# Mutating an antibody against a BolA family protein

Our target was a BolA family transcriptional regulator from Alphaproteobacteria. The site combined a helical face, an adjoining strand near the C-terminus and nearby loops, and the binder was an antibody Fv.

Target sequence: MCDGADIMVSIIKIDNKLRSAFHPDYLEVSDDSLAHKGHLNYKQGTVTHIKIKIKSSSFKDKTKISMHQLIYKTLAEEIKMGLHAISIEADE

Starting Fv: VH: QVQLRESGPGLVKPSQTLSLTCTVSGDSVSRGVHDWNWIRQRPGRGLEWIGYINHNGKTYYNPSLRSRIAISLETAKNQLSLRLSSVSAADTAIYYCARDHLVYYDGSDHIYFDFWGQGTLVTVSS VL: DIQMTQSPSSLSASVGDRVTITCRASHNINYSLNWYQQKPGKAPKLLIYAASVLESGVPSRFSGSGSRTDFTLTISSLQPEDFAAYYCQQFINNLATFGQGTRLEIK

The predicted pose of the binder on its target:
């Protein structure tokens, strides 16, 4: 591995991937990982749990399930690296 | 703060159509991340899911009630509605509207109801 | 169509007791099972999602377990405010189903 950022899930990488895939009108990605500190899947300095607020025309005609599948596909690498909880919330 | 409030007639005669409205504040019924559900509870009985509508107007109904249900959106008023046709005493219940929420957790999707209205009692009686 | 069967339908228990309520799904739902508490005259309140994840603000005496078809809600030390009805719920394939409920009465 070239550096530690390449082996860790990061909010900045997730934000960039979601912007590139969906061109959102609004996007906020929050790290919720500290609620799970001490669990087997928790790793210090990496992201395991996120909340996403997103508004994008890319989700036009999508069900909530289809929308989630698109997001999982976009974040497939991060899911393999340890991201295991995703909550998608409506923005204001 | 997300809030839901049911409204409609408290009394409906047998064989008529029950009509209810749910007004949503603090969120929009036209967003695709949440879908909007009707759930009822007959006196002394458990919860019974009726159906939901998504932001595109597509509906999904409880198979046992499907032939009598119509759920619709009034996006200009930020409302959803329920019509239940050909009612009988068995349709006497408290009717709730509820928002659903989908979370990914540990390889699977999980859908639960995160906001509920207070409920409105509808009595079907001659 | 997935059916949810709760057991028992009602039970009486004393403050401080350990209480266990079970829920069985007619089909494998993995661990996509939620638990709700409903007090008289109130809307249901989510306690647990994904079989075992406590909702924010829910007391730690509540816990959930199980997978596939068999699920358990446990209250480790019953408090007077836990007197309520409890429901399990699944929501897969665009159809939600509740268990018939368990009424918990304080002895």
């Amino acid at each position: 591995m070239c550096d530690g950022a390449d082996i860790m899930v990061s909010i900045i990488k997730i934000d960039n991937k979601l912007r590139s895939a969906f061109h959102p009108d609004y996007l906020e990605v929050s790290d919720d990982s500290l609620a799970h500190k001490g669990h087997l899947n928790y790793k210090q300095g990496t992201v395991t749990h996120i909340k996403i607020k997103i508004k994008s025309s890319s989700f036009k005609d999508k069900t909530k399930i289809s929308m989630h599948q698109l997001i999982y596909k976009t974040l497939a690498e991060e899911i393999k690296m340890g991201l295991h909880a995703i909550s998608i919330e409506a923005d204001e | 703060q997300v809030q839901l409030r049911e409204s409609g007639p408290g009394l409906v005669k047998p064989s008529q159509t029950l009509s209810l409205t749910c007004t949503v504040s603090g969120d929009s019924v036209s967003r695709g991340v949440h879908d909007w559900n009707w759930i009822r509870q007959r006196p002394g009985r458990g919860l019974e899911w009726i159906g939901y509508i998504n932001h595109n107007g597509k509906t999904y109904y409880n198979p046992s009630l499907r032939s009598r249900i119509a759920i619709s959106l009034e996006t200009a008023k930020n409302q959803l509605s329920l019509r239940l046709s050909s009612v009988s005493a068995a349709d006497t219940a408290i009717y709730y509207c509820a928002r659903d929420h989908l979370v990914y957790y540990d390889g699977s999707d999980h859908i639960y109801f995160d906001f509920w209205g207070q409920g409105t009692l509808v009595t079907v009686s001659s | 169509d997935i059916q949810m069967t709760q057991s028992p339908s009602s039970l009486s228990a004393s403050v401080g007791d350990r209480v266990t309520i079970t829920c069985r799904a007619s089909h494998n739902i993995n661990y996509s099972l939620n638990w709700y508490q409903q007090k008289p005259g109130k809307a249901p309140k989510l306690l647990i999602y994904a079989a075992s994840v406590l909702e924010s603000g829910v007391p730690s005496r509540f816990s959930g377990s199980g997978s596939r078809t068999d699920f358990t809600l446990t209250i480790s030390s019953l408090q007077p405010e836990d007197f309520a009805a409890y429901y399990c719920q699944q929501f897969i394939n665009n159809l939600a189903t509740f268990g018939q409920g368990t009424r918990l009465e304080i002895k």

Every structure and binding effect here was inferred by computation, not observed. Numbering runs sequentially along each chain. Binder residues carry VH or VL, and all others belong to the target.

## VH D35V + N56R

We begin in the heavy chain, where VH Asp35 formed a salt bridge with Lys64 and VH Asn56 grazed Asp61 and Lys62. Against the target, D35V + N56R made for a far worse predicted binder.

The mutant had no reliable pose. Valine cannot pair with lysine's charge, a plausible cause, but this mutant could not separate the two mutations.

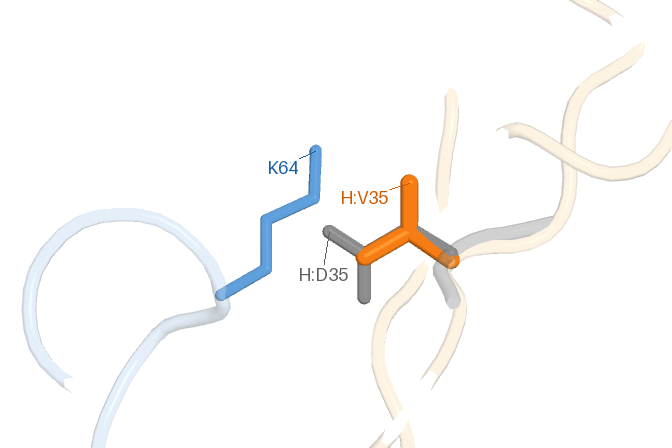
VH D35V near Lys64, laid onto the starting pose, with the old side chain gray, the new one orange and the target blue. Here and below, any dashes link polar atoms that lie close in one sampled model; a bond that most other predictions lack is treated as absent in the text.

## VH D27H

VH Asp27, in CDR-H1, only brushed Ala90. Placed in the running best, D27H shifted predicted binding favorably and was carried forward.

The histidine packed against Ala90, and VH Val33 gained contact with Glu89. A ring offers more packing surface, and removing a negative charge may also have suited this acidic strand.

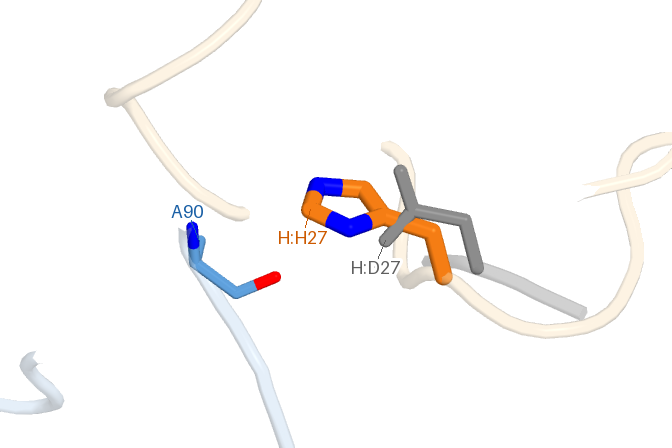
VH D27H beside Ala90.

## VH D35Y + Y105T

VH Asp35 paired with Lys64, while VH Tyr105 rested on His84 and Ala85. When D35Y + Y105T was applied, predicted binding fell steeply.

No dependable pose emerged. Losing the charge, crowding the lysine with a ring or shrinking VH Tyr105 could each have contributed.

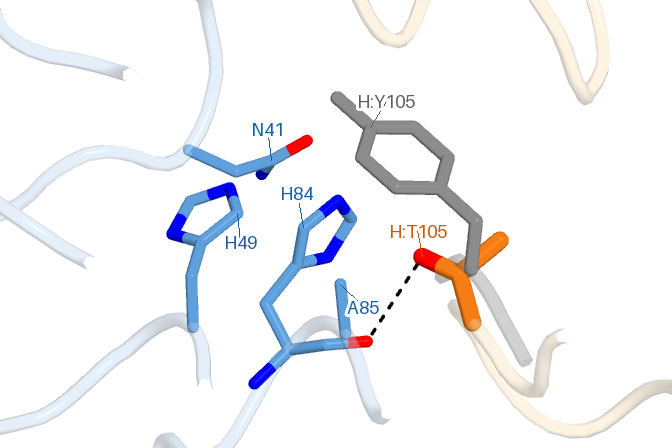
VH Y105T with Asn41, His49, His84 and Ala85.

## VH N56R + K58R

In CDR-H2, VH Asn56 skimmed Lys60, Asp61 and Lys62, and VH Lys58 had no lasting contact. N56R + K58R made for a much poorer binder in the model.

VH Arg56 packed on Asp61 and hydrogen-bonded to its backbone, while VH Arg58 stayed unengaged. Other contacts appeared, including a salt bridge from VH Arg99 to Glu89, but packing on Ile65, Ile88 and Ala90 was lost. Perhaps the polar gains could not repay those hydrophobic losses.

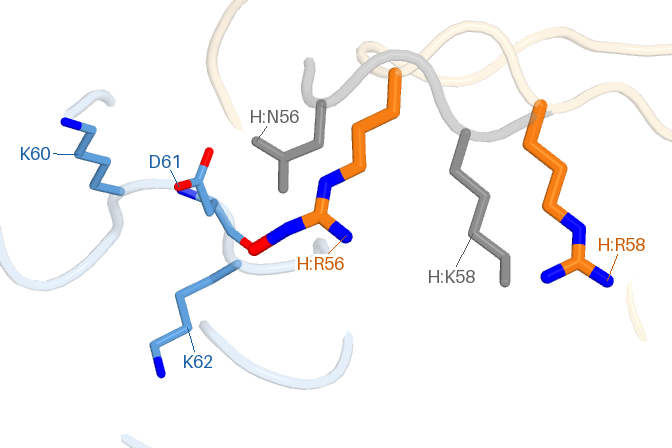
VH N56R + K58R near Lys60, Asp61 and Lys62.

## VH D35V

Here VH Asp35, the partner of Lys64, changed alone. In the running best, D35V shifted predicted binding sharply for the worse.

Again there was no trustworthy pose, so this mutation sufficed to unsettle the modelled complex. All three mutants lacking the aspartate behaved alike, suggesting that its salt bridge anchored the interface.

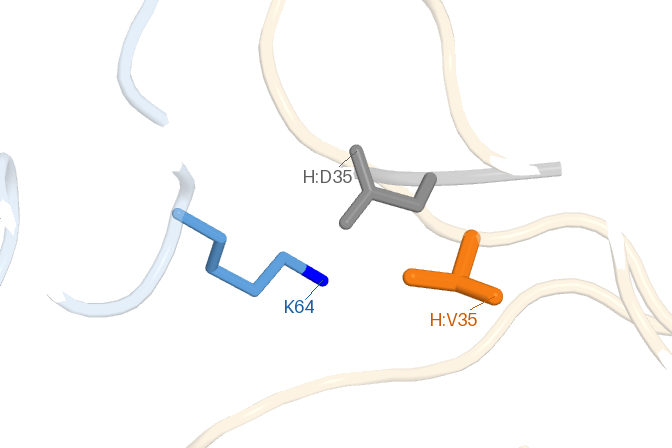
VH D35V beside Lys64.

## VL Y49H

VL Tyr49, a framework residue, lightly touched His36. With Y49H applied, expected binding dropped a long way.

The histidine made no stable contact. VH Gly32 gained a backbone hydrogen bond with Lys64, while packing on Ile88 and Ala90 disappeared. The tyrosine may have supported the binding loops indirectly, since its own faint contact hardly explained the drop.

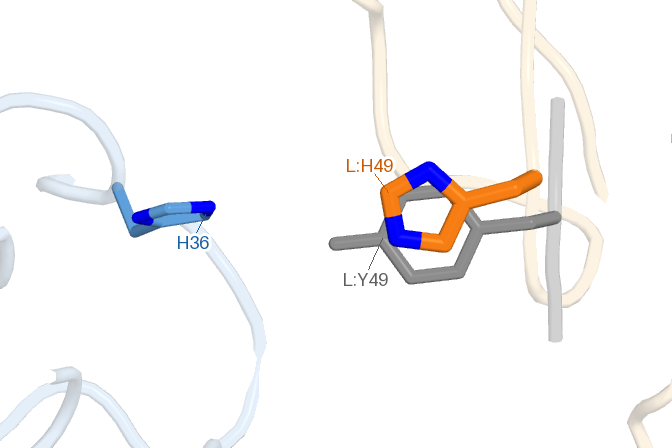
VL Y49H near His36.

## VH Y104I + VL V53N

VH Tyr104, in CDR-H3, lay against Tyr72, Ile79, His84 and Ile86, and its backbone hydrogen-bonded with that of Ile86. VL Val53 grazed His36 and His39. Together, Y104I + V53N made for a far weaker predicted binder.

VH Ile104 kept the backbone bond and packed on His68, Tyr72 and Ile86, but missed Ile79 and His84. VH Asp109 lost Tyr72, and VL Asn53 merely brushed Leu40. Isoleucine was probably too short for this pocket, though the VL mutation may have shared the blame.

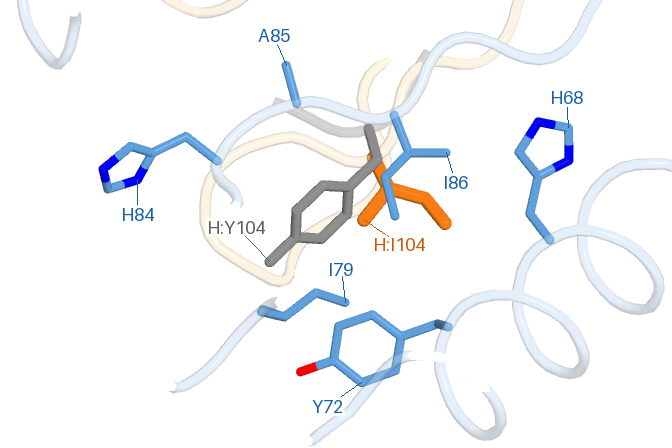
VH Y104I among His68, Tyr72, Ile79, His84, Ala85 and Ile86.

## VH G32I + VL Y31R

VH Gly32 scarcely reached Thr63, Lys64 and Met67, and VL Tyr31 had no regular contact. G32I + Y31R moved predicted binding in a favorable direction, and both mutations joined the running best.

VH Ile32 packed on Phe59, Lys62, Thr63 and Met67, although VH Val33 lost Ile88. VL Arg31 found no partner. Filling a partly hydrophobic hollow seemed the likelier explanation, but the pair alone could not establish it.

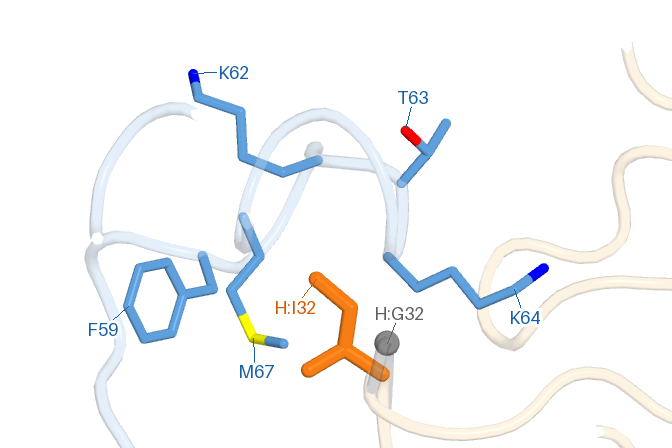
VH G32I with Phe59, Lys62, Thr63, Lys64 and Met67.

## VH D106T + D109Y

VH Asp106 hydrogen-bonded to Asn41 and, backbone to backbone, to His84. VH Asp109 packed against Tyr72 and hydrogen-bonded to it. Once D106T + D109Y was applied, computed binding went far down.

VH Thr106 preserved both bonds. VH Tyr109 packed on Ile65 and Tyr72 without the hydrogen bond, and VH His27 left Ala90. Tyr72 may have preferred a compact acceptor, although removing two negative charges could also have mattered.

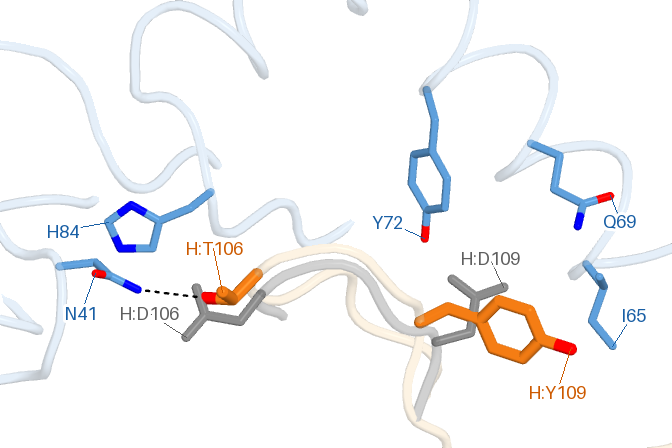
VH D106T + D109Y with Asn41, Ile65, Gln69, Tyr72 and His84.

## VH Y104H + D106S

VH Tyr104 spanned Tyr72, Ile79, His84 and Ile86, while VH Asp106 bonded to Asn41 and His84. Y104H + D106S made for a much worse predicted binder.

VH Ser106 retained both bonds. VH His104 kept its backbone bond and gained a hydrogen bond to Tyr72, but stopped packing on Ile79 and His84. Contacts with Phe59 and Ala90 were lost elsewhere. As with isoleucine, a smaller side chain apparently underfilled the pocket, though neither replacement was tested alone.

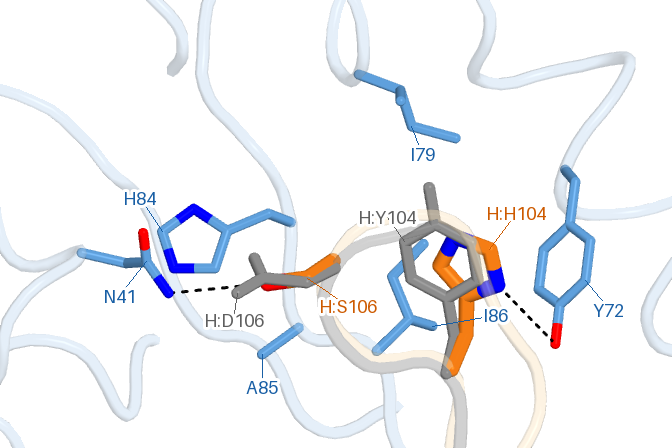
VH Y104H + D106S with Asn41, Tyr72, Ile79, His84, Ala85 and Ile86.

## VH R31N + D109F

VH Arg31 packed on Ala90 and formed a salt bridge with Asp91, and VH Asp109 hydrogen-bonded to Tyr72. In the running best, R31N + D109F shifted predicted binding very unfavorably.

The model found no convincing pose. Asparagine cannot form that salt bridge, nor phenylalanine that hydrogen bond, so either loss might have been responsible.

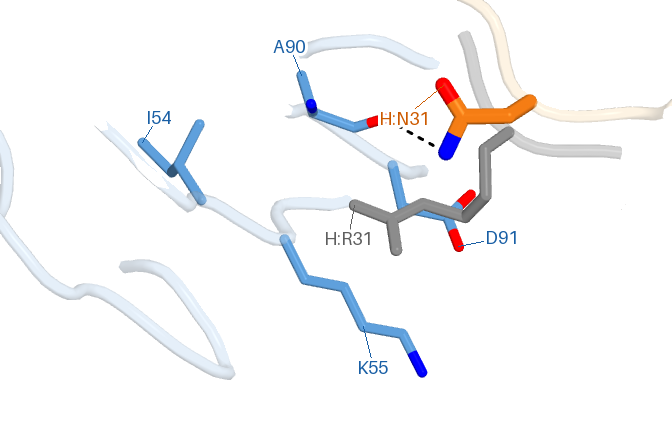
VH R31N with Ile54, Lys55, Ala90 and Asp91.

## VH I32G

VH Ile32 sat against Phe59, Lys62, Thr63 and Met67. When I32G restored the original residue, predicted binding fell heavily.

Glycine only grazed Thr63 and Lys64. Because VL Arg31 remained, this mutant isolated the isoleucine's contribution, which probably came from filling the hollow.

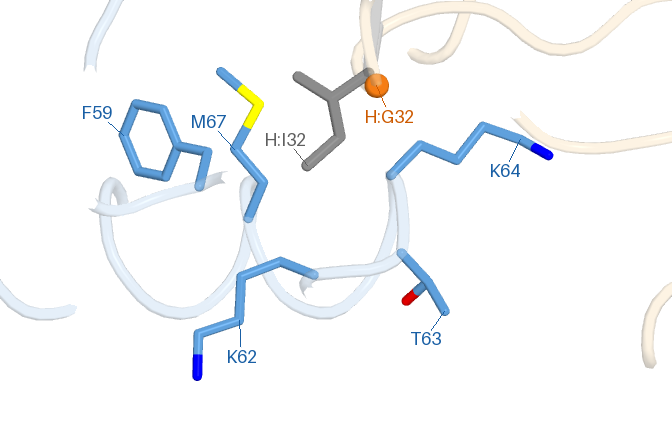
VH I32G with Phe59, Lys62, Thr63, Lys64 and Met67.

## VH I32D + H55F

VH Ile32 occupied that same hollow, and VH His55 hydrogen-bonded to the backbone of Lys62. I32D + H55F made for a far poorer modelled binder.

VH Asp32 held no consistent contact, VH Phe55 packed on Lys62 without the bond, and VH Val33 regained Ile88. A carboxylate probably suited Phe59 and Met67 badly, and the missing hydrogen bond may have added to the cost.

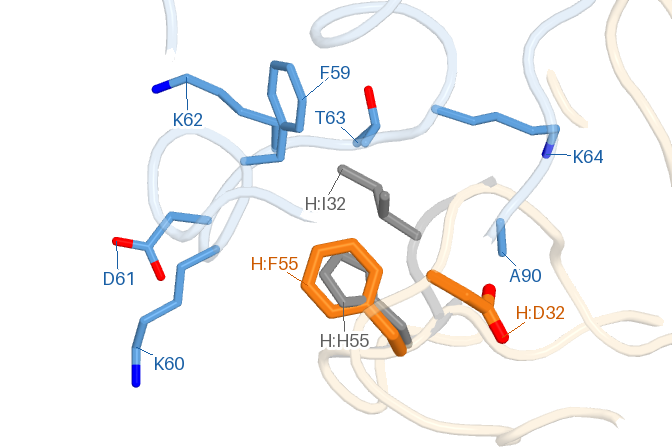
VH I32D + H55F with Phe59, Lys60, Asp61, Lys62, Thr63, Lys64 and Ala90.

## VH S108Q + VL I92G

Neither VH Ser108 nor VL Ile92 touched the target consistently. S108Q + I92G left predicted binding about where it was, and the running best stood.

The replacements made no lasting contact either, so both positions presumably lay outside the working interface.

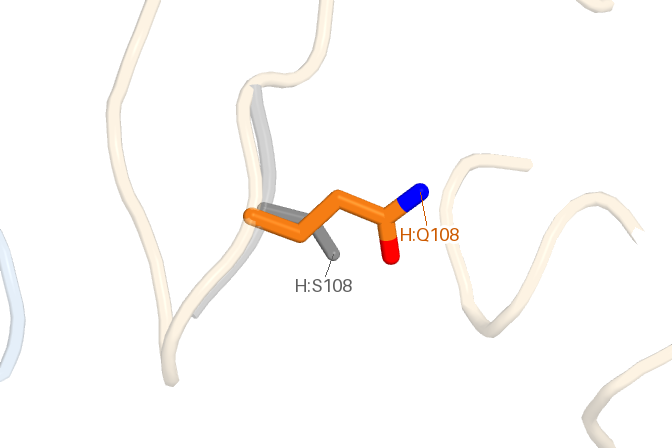
VH S108Q, with no target residue close enough to draw.

## VH V33R + Y105F

VH Val33 packed on Met67, Glu89 and Ala90, and VH Tyr105 on Ala85. With V33R + Y105F applied, expected binding went down sharply.

VH Arg33 formed salt bridges with Glu89 and Asp91 but left Met67, while VH Phe105 packed on His84 and Ala85. VH Ile32 traded Phe59 for Asp91, and VH His27 lost Ala90. Arginine's bulk may have strained the loop, but the contacts gave no clear explanation.

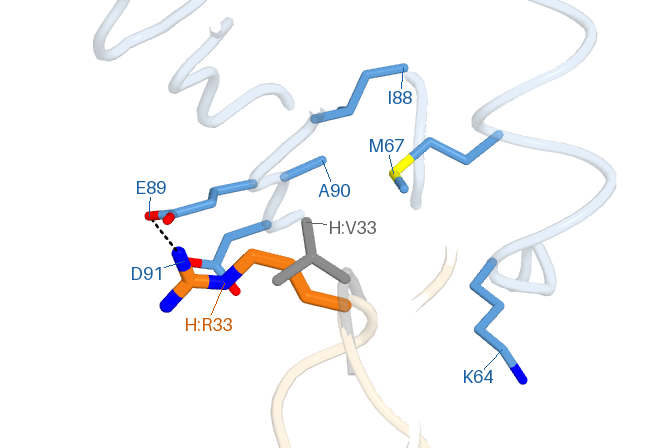
VH V33R with Lys64, Met67, Ile88, Glu89, Ala90 and Asp91.

## VH V33S + V103Y

VH Val33 touched Met67, Glu89 and Ala90, while VH Val103 rested on Ser87. V33S + V103Y made for a better predicted binder, and both mutations were kept.

VH Ser33 left Met67 but hydrogen-bonded to the backbone of Ala90, and VH Tyr103 covered Ile86 as well as Ser87. VH His34 gained a hydrogen bond to Glu89. VH Ile32 traded Phe59 for Ala90, which VH His27 no longer reached. A small hydroxyl and a broad ring may both have fitted the strand better, but neither was tested separately.

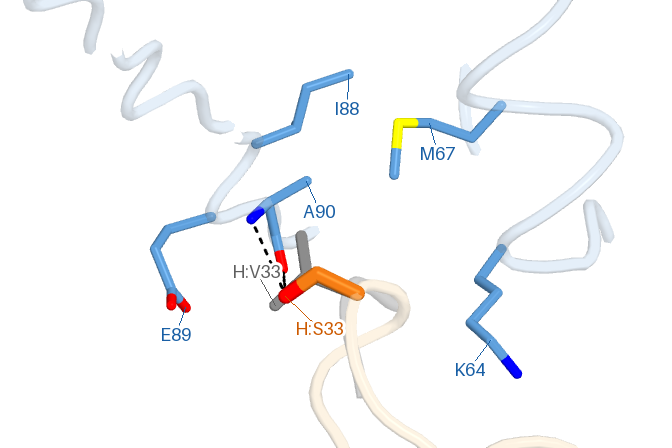
VH V33S with Lys64, Met67, Ile88, Glu89 and Ala90.

## What the target wanted

The overall best carried VH D27H + G32I + V33S + V103Y and VL Y31R. It had a confidently modelled interface and was predicted to bind far better than the start.

Final Fv: VH: QVQLRESGPGLVKPSQTLSLTCTVSGHSVSRISHDWNWIRQRPGRGLEWIGYINHNGKTYYNPSLRSRIAISLETAKNQLSLRLSSVSAADTAIYYCARDHLYYYDGSDHIYFDFWGQGTLVTVSS VL: DIQMTQSPSSLSASVGDRVTITCRASHNINRSLNWYQQKPGKAPKLLIYAASVLESGVPSRFSGSGSRTDFTLTISSLQPEDFAAYYCQQFINNLATFGQGTRLEIK

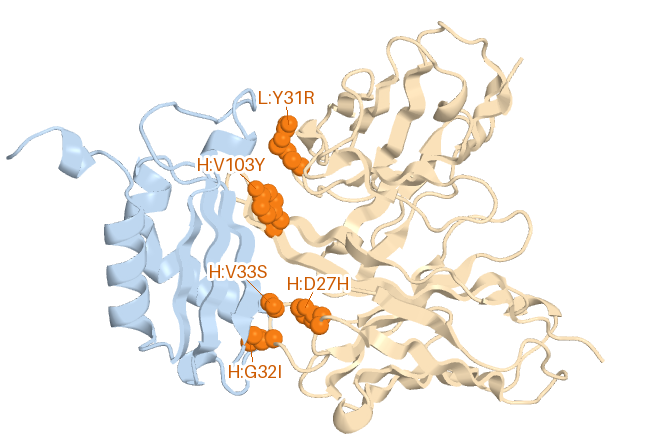
The final complex, with the target pale blue, the binder pale orange and side chains differing from the start as orange spheres.

So what did the predictions favor? VH carried the interface, with the clearest preferences being an aspartate at VH 35, joining VH Asp100 against Lys64, and a hydrophobic side chain such as isoleucine at VH 32, against Thr63 and Met67.

Paired mutations gave more tentative support to a large aromatic at VH 104, reaching Ile79 and His84, and a compact acceptor at VH 109 for Tyr72. Along the strand from Ile86 to Ala90, the predictions favored serine at VH 33 together with tyrosine at VH 103.

They argued against removing the charge at VH 35, emptying the hollow at VH 32, shrinking VH Tyr104 or swapping VL Tyr49 for histidine. Extra salt bridges were no guarantee, since both arginine mutants that gained them were predicted to bind far worse.